Nanobody design against a DUF3024 domain-containing protein

The target was a DUF3024 domain-containing protein from Alphaproteobacteria.

Target sequence: MYDLRMLYDETVARIEAFDDANGGGVGSYKNKGSCHLYLLETEAPIARLKPTGNGDEVRLGYWSHRRKWEDIDDMGGVVMPLDDALEFIANEAIFWTWT

Starting nanobody, numbered sequentially along the chain: QVQLVESGGGLVQAGGSLRLSCVVSGSTSRTSIMGWYRQAPGKQRELVAAIGSGGSTYYVDSVKGRFTISKDNAKKTVYLQMNSLKPEDTADYFCNLRRAFRPSVQVWGQGTQVTVSS

Predicted structure:
């Protein structure tokens, strides 16, 4: 039997805690090392958080009108620590306009 | 409850300018996203521009460089400055408020008509 504590993912747990503090409604999952955020109600994609390998820094992506993940800028994307990335996502229209 | 009231629409010649206003009454969350949508007769309502609670903006390609969304938090007002207007911009323009995390929960204004004559 798997030790249930071995299924704990700190990044996912931090995202869940942030979502709870902001009213709920966002799910997350890991895919190929990145965290993907989506709306629980519609399953629409919101954001992709790619670890940089430097601490808890992530590179942000959004789901574009071209139906693909795109970086926020043309220099390889905006990078910031996880908590800052979550606050940025909560306040930026681009993550919520296609949902 | 939250209510949105648009104003500033009207008849304008092609190449002209208009500024739309959307006054917000009631309480809003800190993660509110506001936007302008438009609907031409026989067409689906489409996004024009959006502004996040942090002030970031987004524009659809057809209006980029011509339209500017802005806000005045003290007046609880969101603006759409429309320059270089074209007949294709003729539509009912609607203000919209949604919030992050629950964007399907929305409030709409009643709309303001913009007519661009050639």

Every structure and effect described here was computed, and none was confirmed by experiment.

Step 1. The starting nanobody received Y58I/Q106E. Y58, in CDR2, had rested on the target's I94 and W98, while Q106, in CDR3, had no lasting contact. The pair came out ahead in the prediction and became the reference. I58 lay against the target's I94 and T97, E106 stayed free, and the binder's T31 gained contact with the target's A90. A branched aliphatic group may suit this largely nonpolar patch, although neither replacement was tested alone.

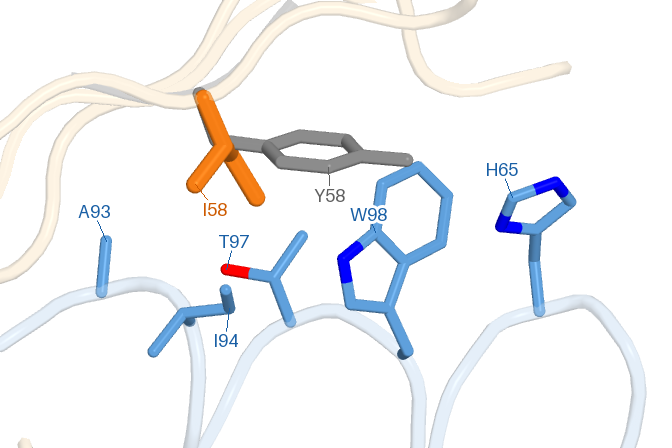
Y58I near target I94, T97 and W98, with the old side chain gray, the new one orange and target residues blue. Throughout, dashed lines are the polar contacts of just the one model drawn; some don't hold up in repeat predictions, and the text doesn't count them.

Step 2. Next came R30P/I58N. R30, in CDR1, had formed a hydrogen bond to the target's N22 and a salt bridge to its E87; I58 had touched I94 and T97. This variant was inferior by the score and was dropped. P30 made no stable contact, whereas N58 stayed on I94 and hydrogen-bonded to T97. The lost charge pair, the more polar residue at 58, or both could have been responsible.

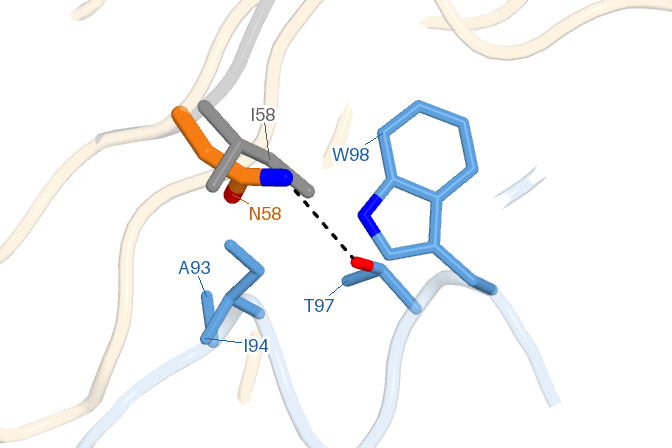
I58N beside target A93, I94, T97 and W98.

Step 3. S56W altered a CDR2 serine that had hydrogen-bonded to the target's E92. It was predicted to be severely damaging, and the reference stood. No reliable binding arrangement emerged, so there were no new contacts to read. The large, rigid indole may have been too much for the space beside this target loop.

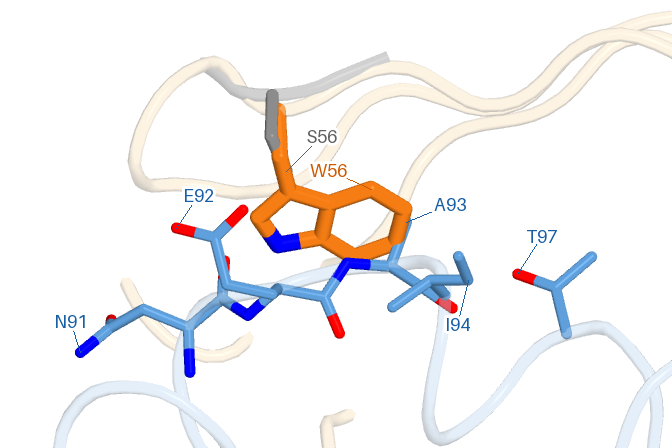
S56W laid onto the earlier pose, near target N91, E92, A93 and I94.

Step 4. A100L/F101D changed two CDR3 neighbors. Both had touched the target's A90 and W96, and F101 had also reached F18, D19, N22 and V26. The pair fell far behind in the prediction and was discarded, with no dependable placement of the nanobody. Leucine may have crowded the site, while aspartate would have brought negative charge into a mostly hydrophobic pocket near the target's D19.

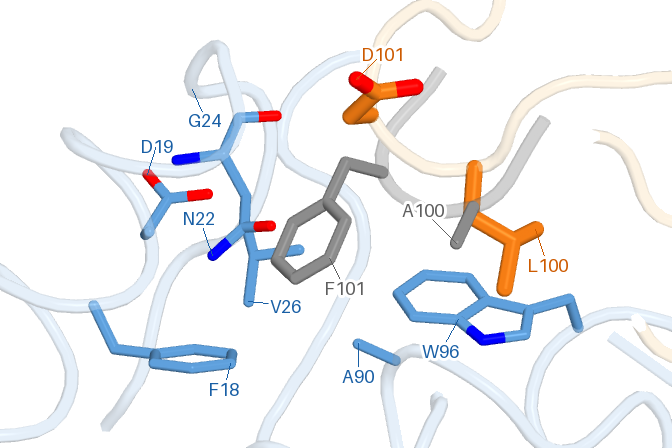
A100L/F101D on the earlier pose, with target F18, D19, V26, A90 and W96.

Step 5. In I33R/G52V, the CDR1 isoleucine had sat on the target's A93 and W96, and the CDR2 glycine had only grazed N91 and A93. The combination was expected to reduce affinity sharply and was not kept. The complex could not be modelled with confidence. Burying a charge or adding bulk close to the target helix could each explain this.

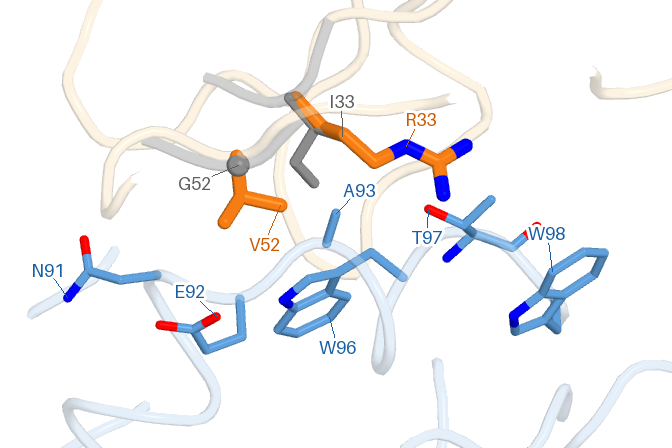
I33R/G52V overlaid on the earlier pose, near target N91, A93 and W96.

Step 6. A100Y/F101L returned to the CDR3 pair that shared the target's A90 and W96. It was predicted to be strongly deleterious, leaving the reference unchanged and the binding geometry uncertain. Position 101 remained hydrophobic, but moving the aromatic ring one residue earlier may have overfilled one spot and underfilled the next.

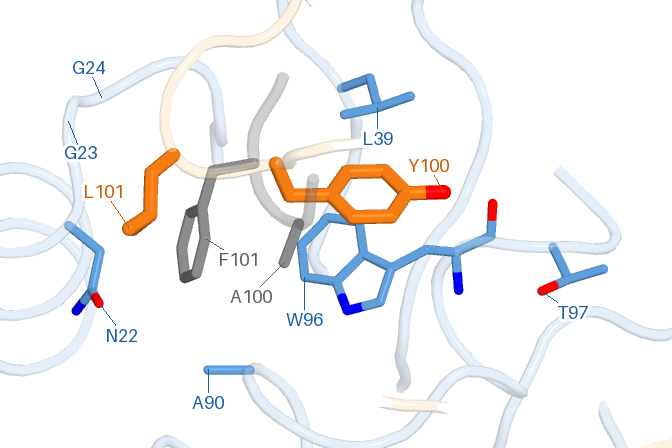
A100Y/F101L on the earlier pose, near target N22, L39, A90 and W96.

Step 7. I33L/A100L involved two binder residues that had leaned on the target's W96, with I33 also touching A93 and A100 touching A90. The variant was far inferior by the score and was set aside. It yielded no convincing complex. Both side chains stayed nonpolar, which suggested a problem of shape or volume.

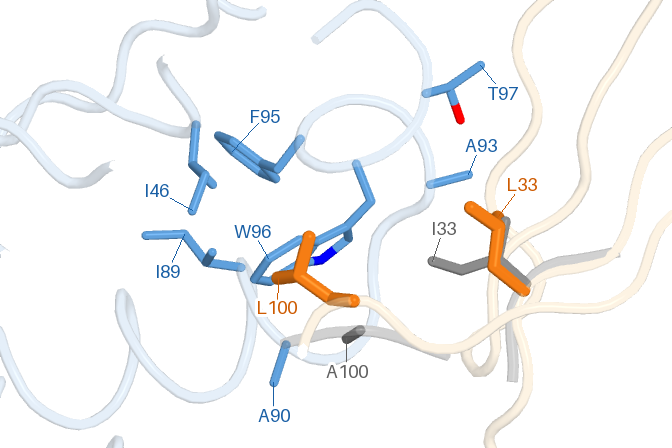
I33L/A100L laid onto the earlier pose, by target A90, A93 and W96.

Step 8. S53F/S56H replaced two CDR2 serines that had hydrogen-bonded to the target's N91 and E92, respectively. The pair was predicted to be advantageous and became the reference. F53 formed a main-chain hydrogen bond with the backbone of N91. H56 lay against the target's F88 and E92 and bonded to E92 through both backbone and side chain, while the binder's T31 left A90. CDR2 probably fitted more closely, though the credit could not be divided.

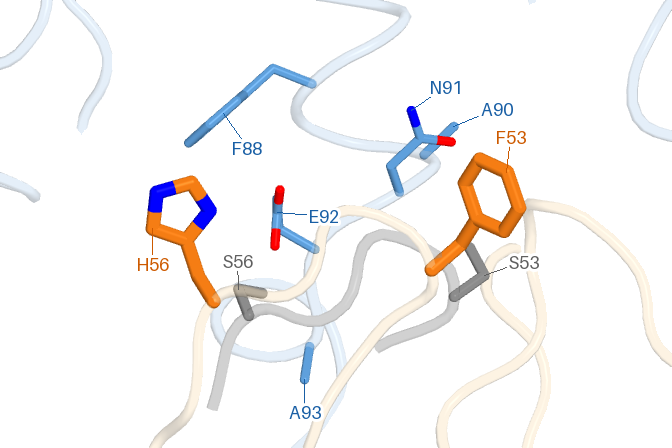
S53F/S56H beside target F88, N91 and E92.

Step 9. F53Y/F101S followed. F53 had supplied the backbone bond to the target's N91, and F101 had nestled among its F18, N22, V26, A90 and W96. In the prediction this variant came out far behind, with no trustworthy pose, and it was abandoned. Shrinking F101 to serine plausibly emptied the pocket, but the added hydroxyl at 53 could also have contributed.

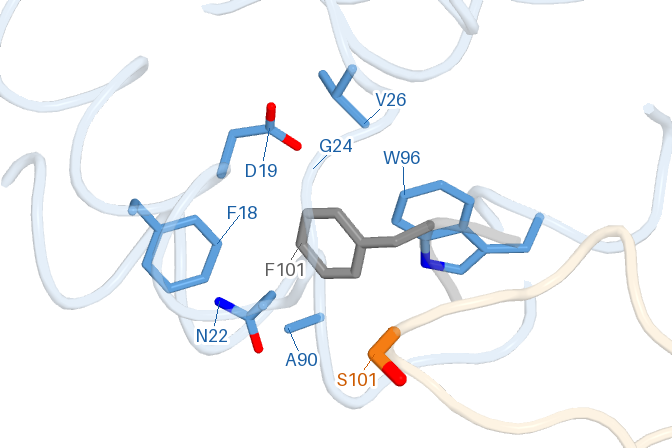
F101S on the earlier pose, among target F18, N22, V26, A90 and W96.

Step 10. S104M lengthened a CDR3 residue that had only brushed the target's E41. It was expected to reduce affinity greatly, so serine stayed. The nanobody found no well-defined position. So light a contact did not explain so large an effect; perhaps the loop's shape depended on a small polar residue here.

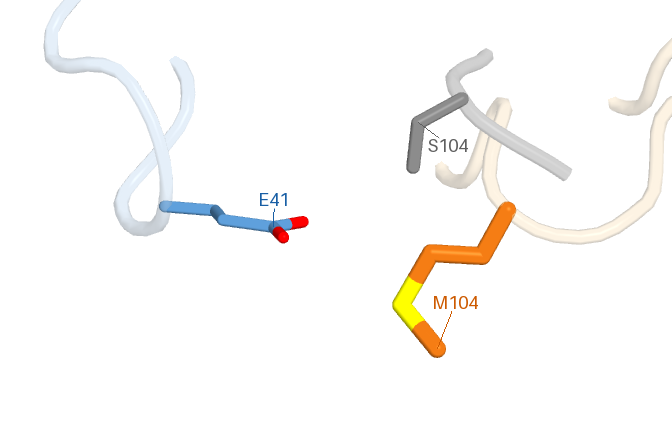
S104M overlaid on the earlier pose, next to target E41.

Step 11. G55R/H56K put two positive charges into CDR2. G55 had scarcely met the target's E92, whereas H56 had bonded to it and touched F88. The pair was predicted to be highly damaging and was rejected. No credible complex formed in the model, despite the nearby glutamate. The turn may have needed glycine's flexibility, or the long charged chains may have fitted poorly.

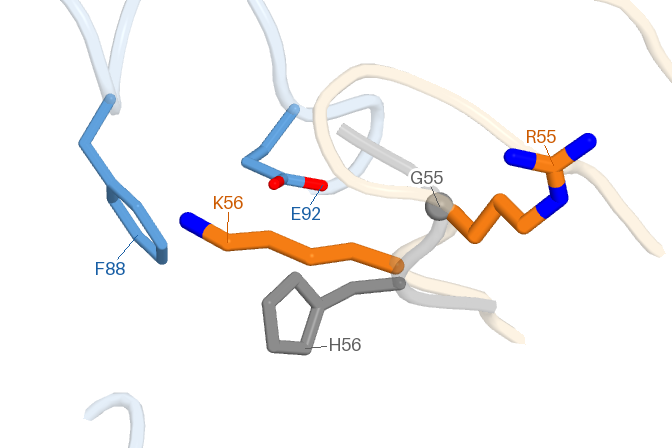
G55R/H56K on the earlier pose, near target F88 and E92.

Step 12. A100L was made alone, at the alanine tucked against the target's A90 and W96. By the score it was far inferior, again without a reliable pose, and alanine was retained. There was apparently room for little more than a methyl group. This replacement could have sufficed to spoil steps 4 and 7, so those said little about F101D or I33L.

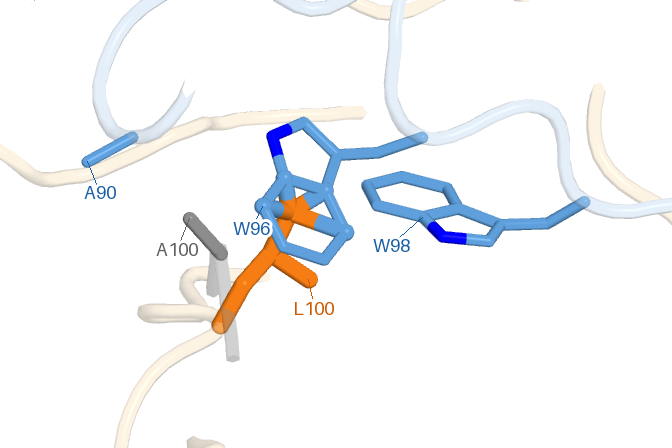
A100L laid onto the earlier pose, by target A90, W96 and W98.

Step 13. H56L exchanged the histidine that had touched the target's F88 and hydrogen-bonded to its E92. The replacement was expected to enhance affinity substantially and became the reference. L56 kept the backbone bond to E92 and lay against E92 and I94, while the binder's G55 gained its own backbone bond to E92. A medium-sized nonpolar side chain seemed to seat the loop better than a polar one, without the bulk of tryptophan.

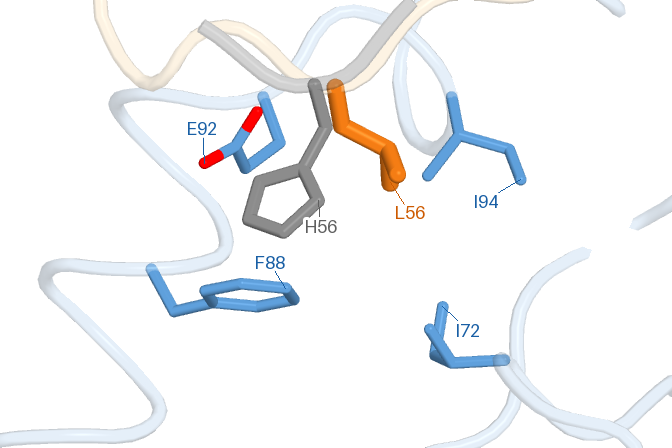
H56L among target I72, F88, E92 and I94.

Step 14. I58N was now made singly, where isoleucine had covered the target's I94, T97 and W98. It came out far behind in the prediction, and I58 was kept. N58 touched I94 and hydrogen-bonded to T97 but missed W98. The binder's A50 replaced its L47 against T97, and its D61 paired with the target's H65 and R66. The new polar contacts apparently could not compensate for the lost hydrophobic cover.

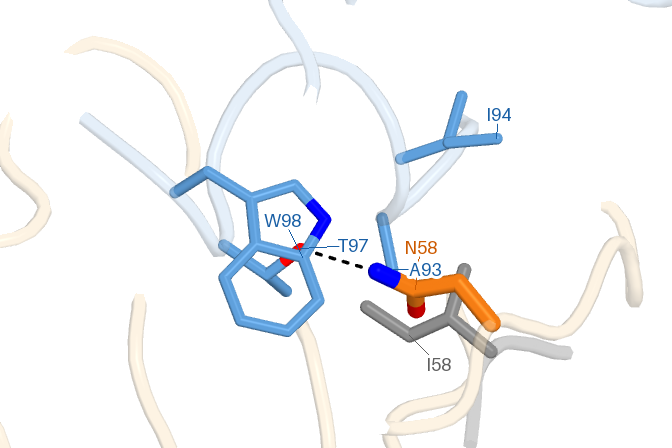
I58N with target A93, I94, T97 and W98.

Step 15. G55N/P103Y changed the CDR2 glycine whose backbone had bonded to the target's E92 and the CDR3 proline that had rested on its L39. The pair was predicted to be strongly deleterious and went no further. N55 preserved the backbone bond, but Y103 found no steady partner. The binder's S104 lost its bond to the target's E41, and R30 no longer packed against E87, although R102 gained packing on G23. Removing proline may have rearranged CDR3, but a cost from G55N remained possible.

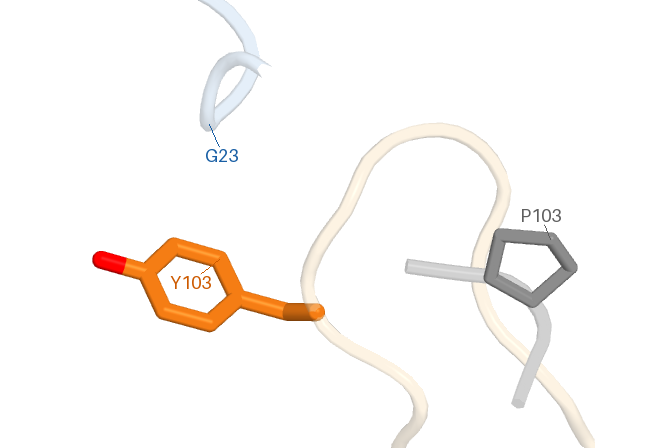
P103Y near target G23, with the old binder laid onto the new pose.

Step 16. A100F/F101L altered the alanine on the target's A90 and W96 and the phenylalanine in the adjoining pocket. It proved far inferior by the score, gave no dependable geometry, and left the reference in place. As with leucine and tyrosine, the larger residue at 100 probably lacked room, obscuring any effect of F101L.

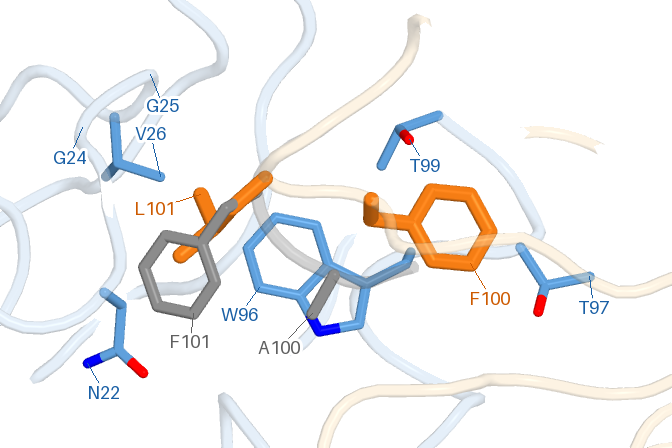
A100F/F101L on the earlier pose, near target N22, V26 and W96.

Step 17. G54Y/P103I replaced a CDR2 glycine that had bonded backbone to backbone with the target's N91, along with the proline on its L39. The variant was predicted to be very damaging and was not adopted. Its placement was uncertain. Glycine and proline both have unusual backbone preferences, so either loop may have lost its shape.

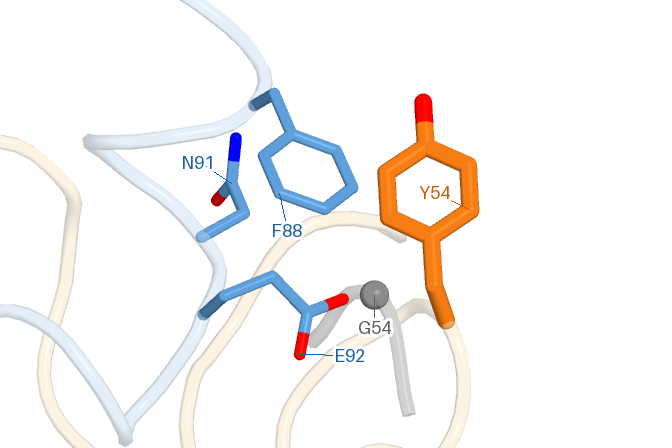
G54Y beside target F88, N91 and E92.

Step 18. In F53G/I58D, the binder's F53 had both packed against and bonded to the target's N91, and I58 had covered I94, T97 and W98. The pair was expected to reduce affinity markedly and was dropped. G53 retained the backbone bond without the packing, and D58 made only glancing contact with I94 and T97. Both losses may have mattered, with a carboxylate especially ill suited to that nonpolar patch.

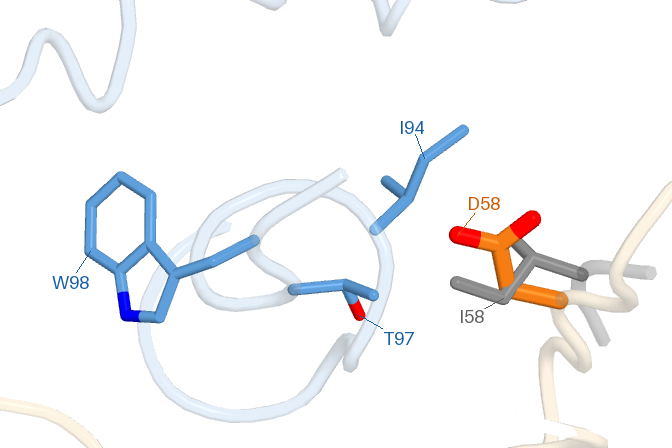
I58D near target I94, T97 and W98.

The best design was the reference from step 13, carrying S53F/S56L/Y58I/Q106E. It came out far ahead of the starting nanobody in the prediction, with a confidently modelled interface.

Final sequence: QVQLVESGGGLVQAGGSLRLSCVVSGSTSRTSIMGWYRQAPGKQRELVAAIGFGGLTIYVDSVKGRFTISKDNAKKTVYLQMNSLKPEDTADYFCNLRRAFRPSVEVWGQGTQVTVSS

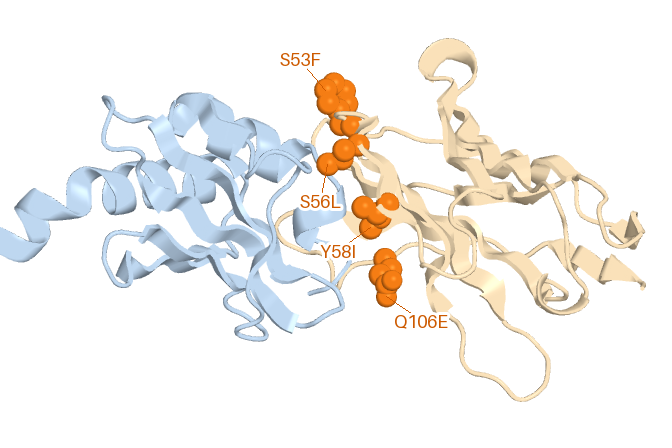
The final complex, with the target pale blue, the binder pale orange and side chains that differ from the start as orange spheres.

The predictions favored close nonpolar packing around the target's A90, I94 and W96. In CDR2, that meant medium-sized aliphatic residues, L56 and I58, over the target's I94, with backbone hydrogen bonds from positions 53 to 56 to its N91 and E92. In CDR3, they favored a small A100 beside an aromatic F101, which filled the pocket formed by the target's F18, N22, V26, A90 and W96.

Around this core, the binder's R30 paired with the target's E87, I33 and L47 covered the stretch from A93 to W98, P103 met L39, and S104 bonded to E41. The individual worth of R30, I33, F53, F101, P103 and the CDR2 glycines remained uncertain, since they were only changed in pairs. The clearest things to avoid, by the predictions, were extra bulk at 100, tryptophan at 56, a polar residue at 58 and methionine at 104.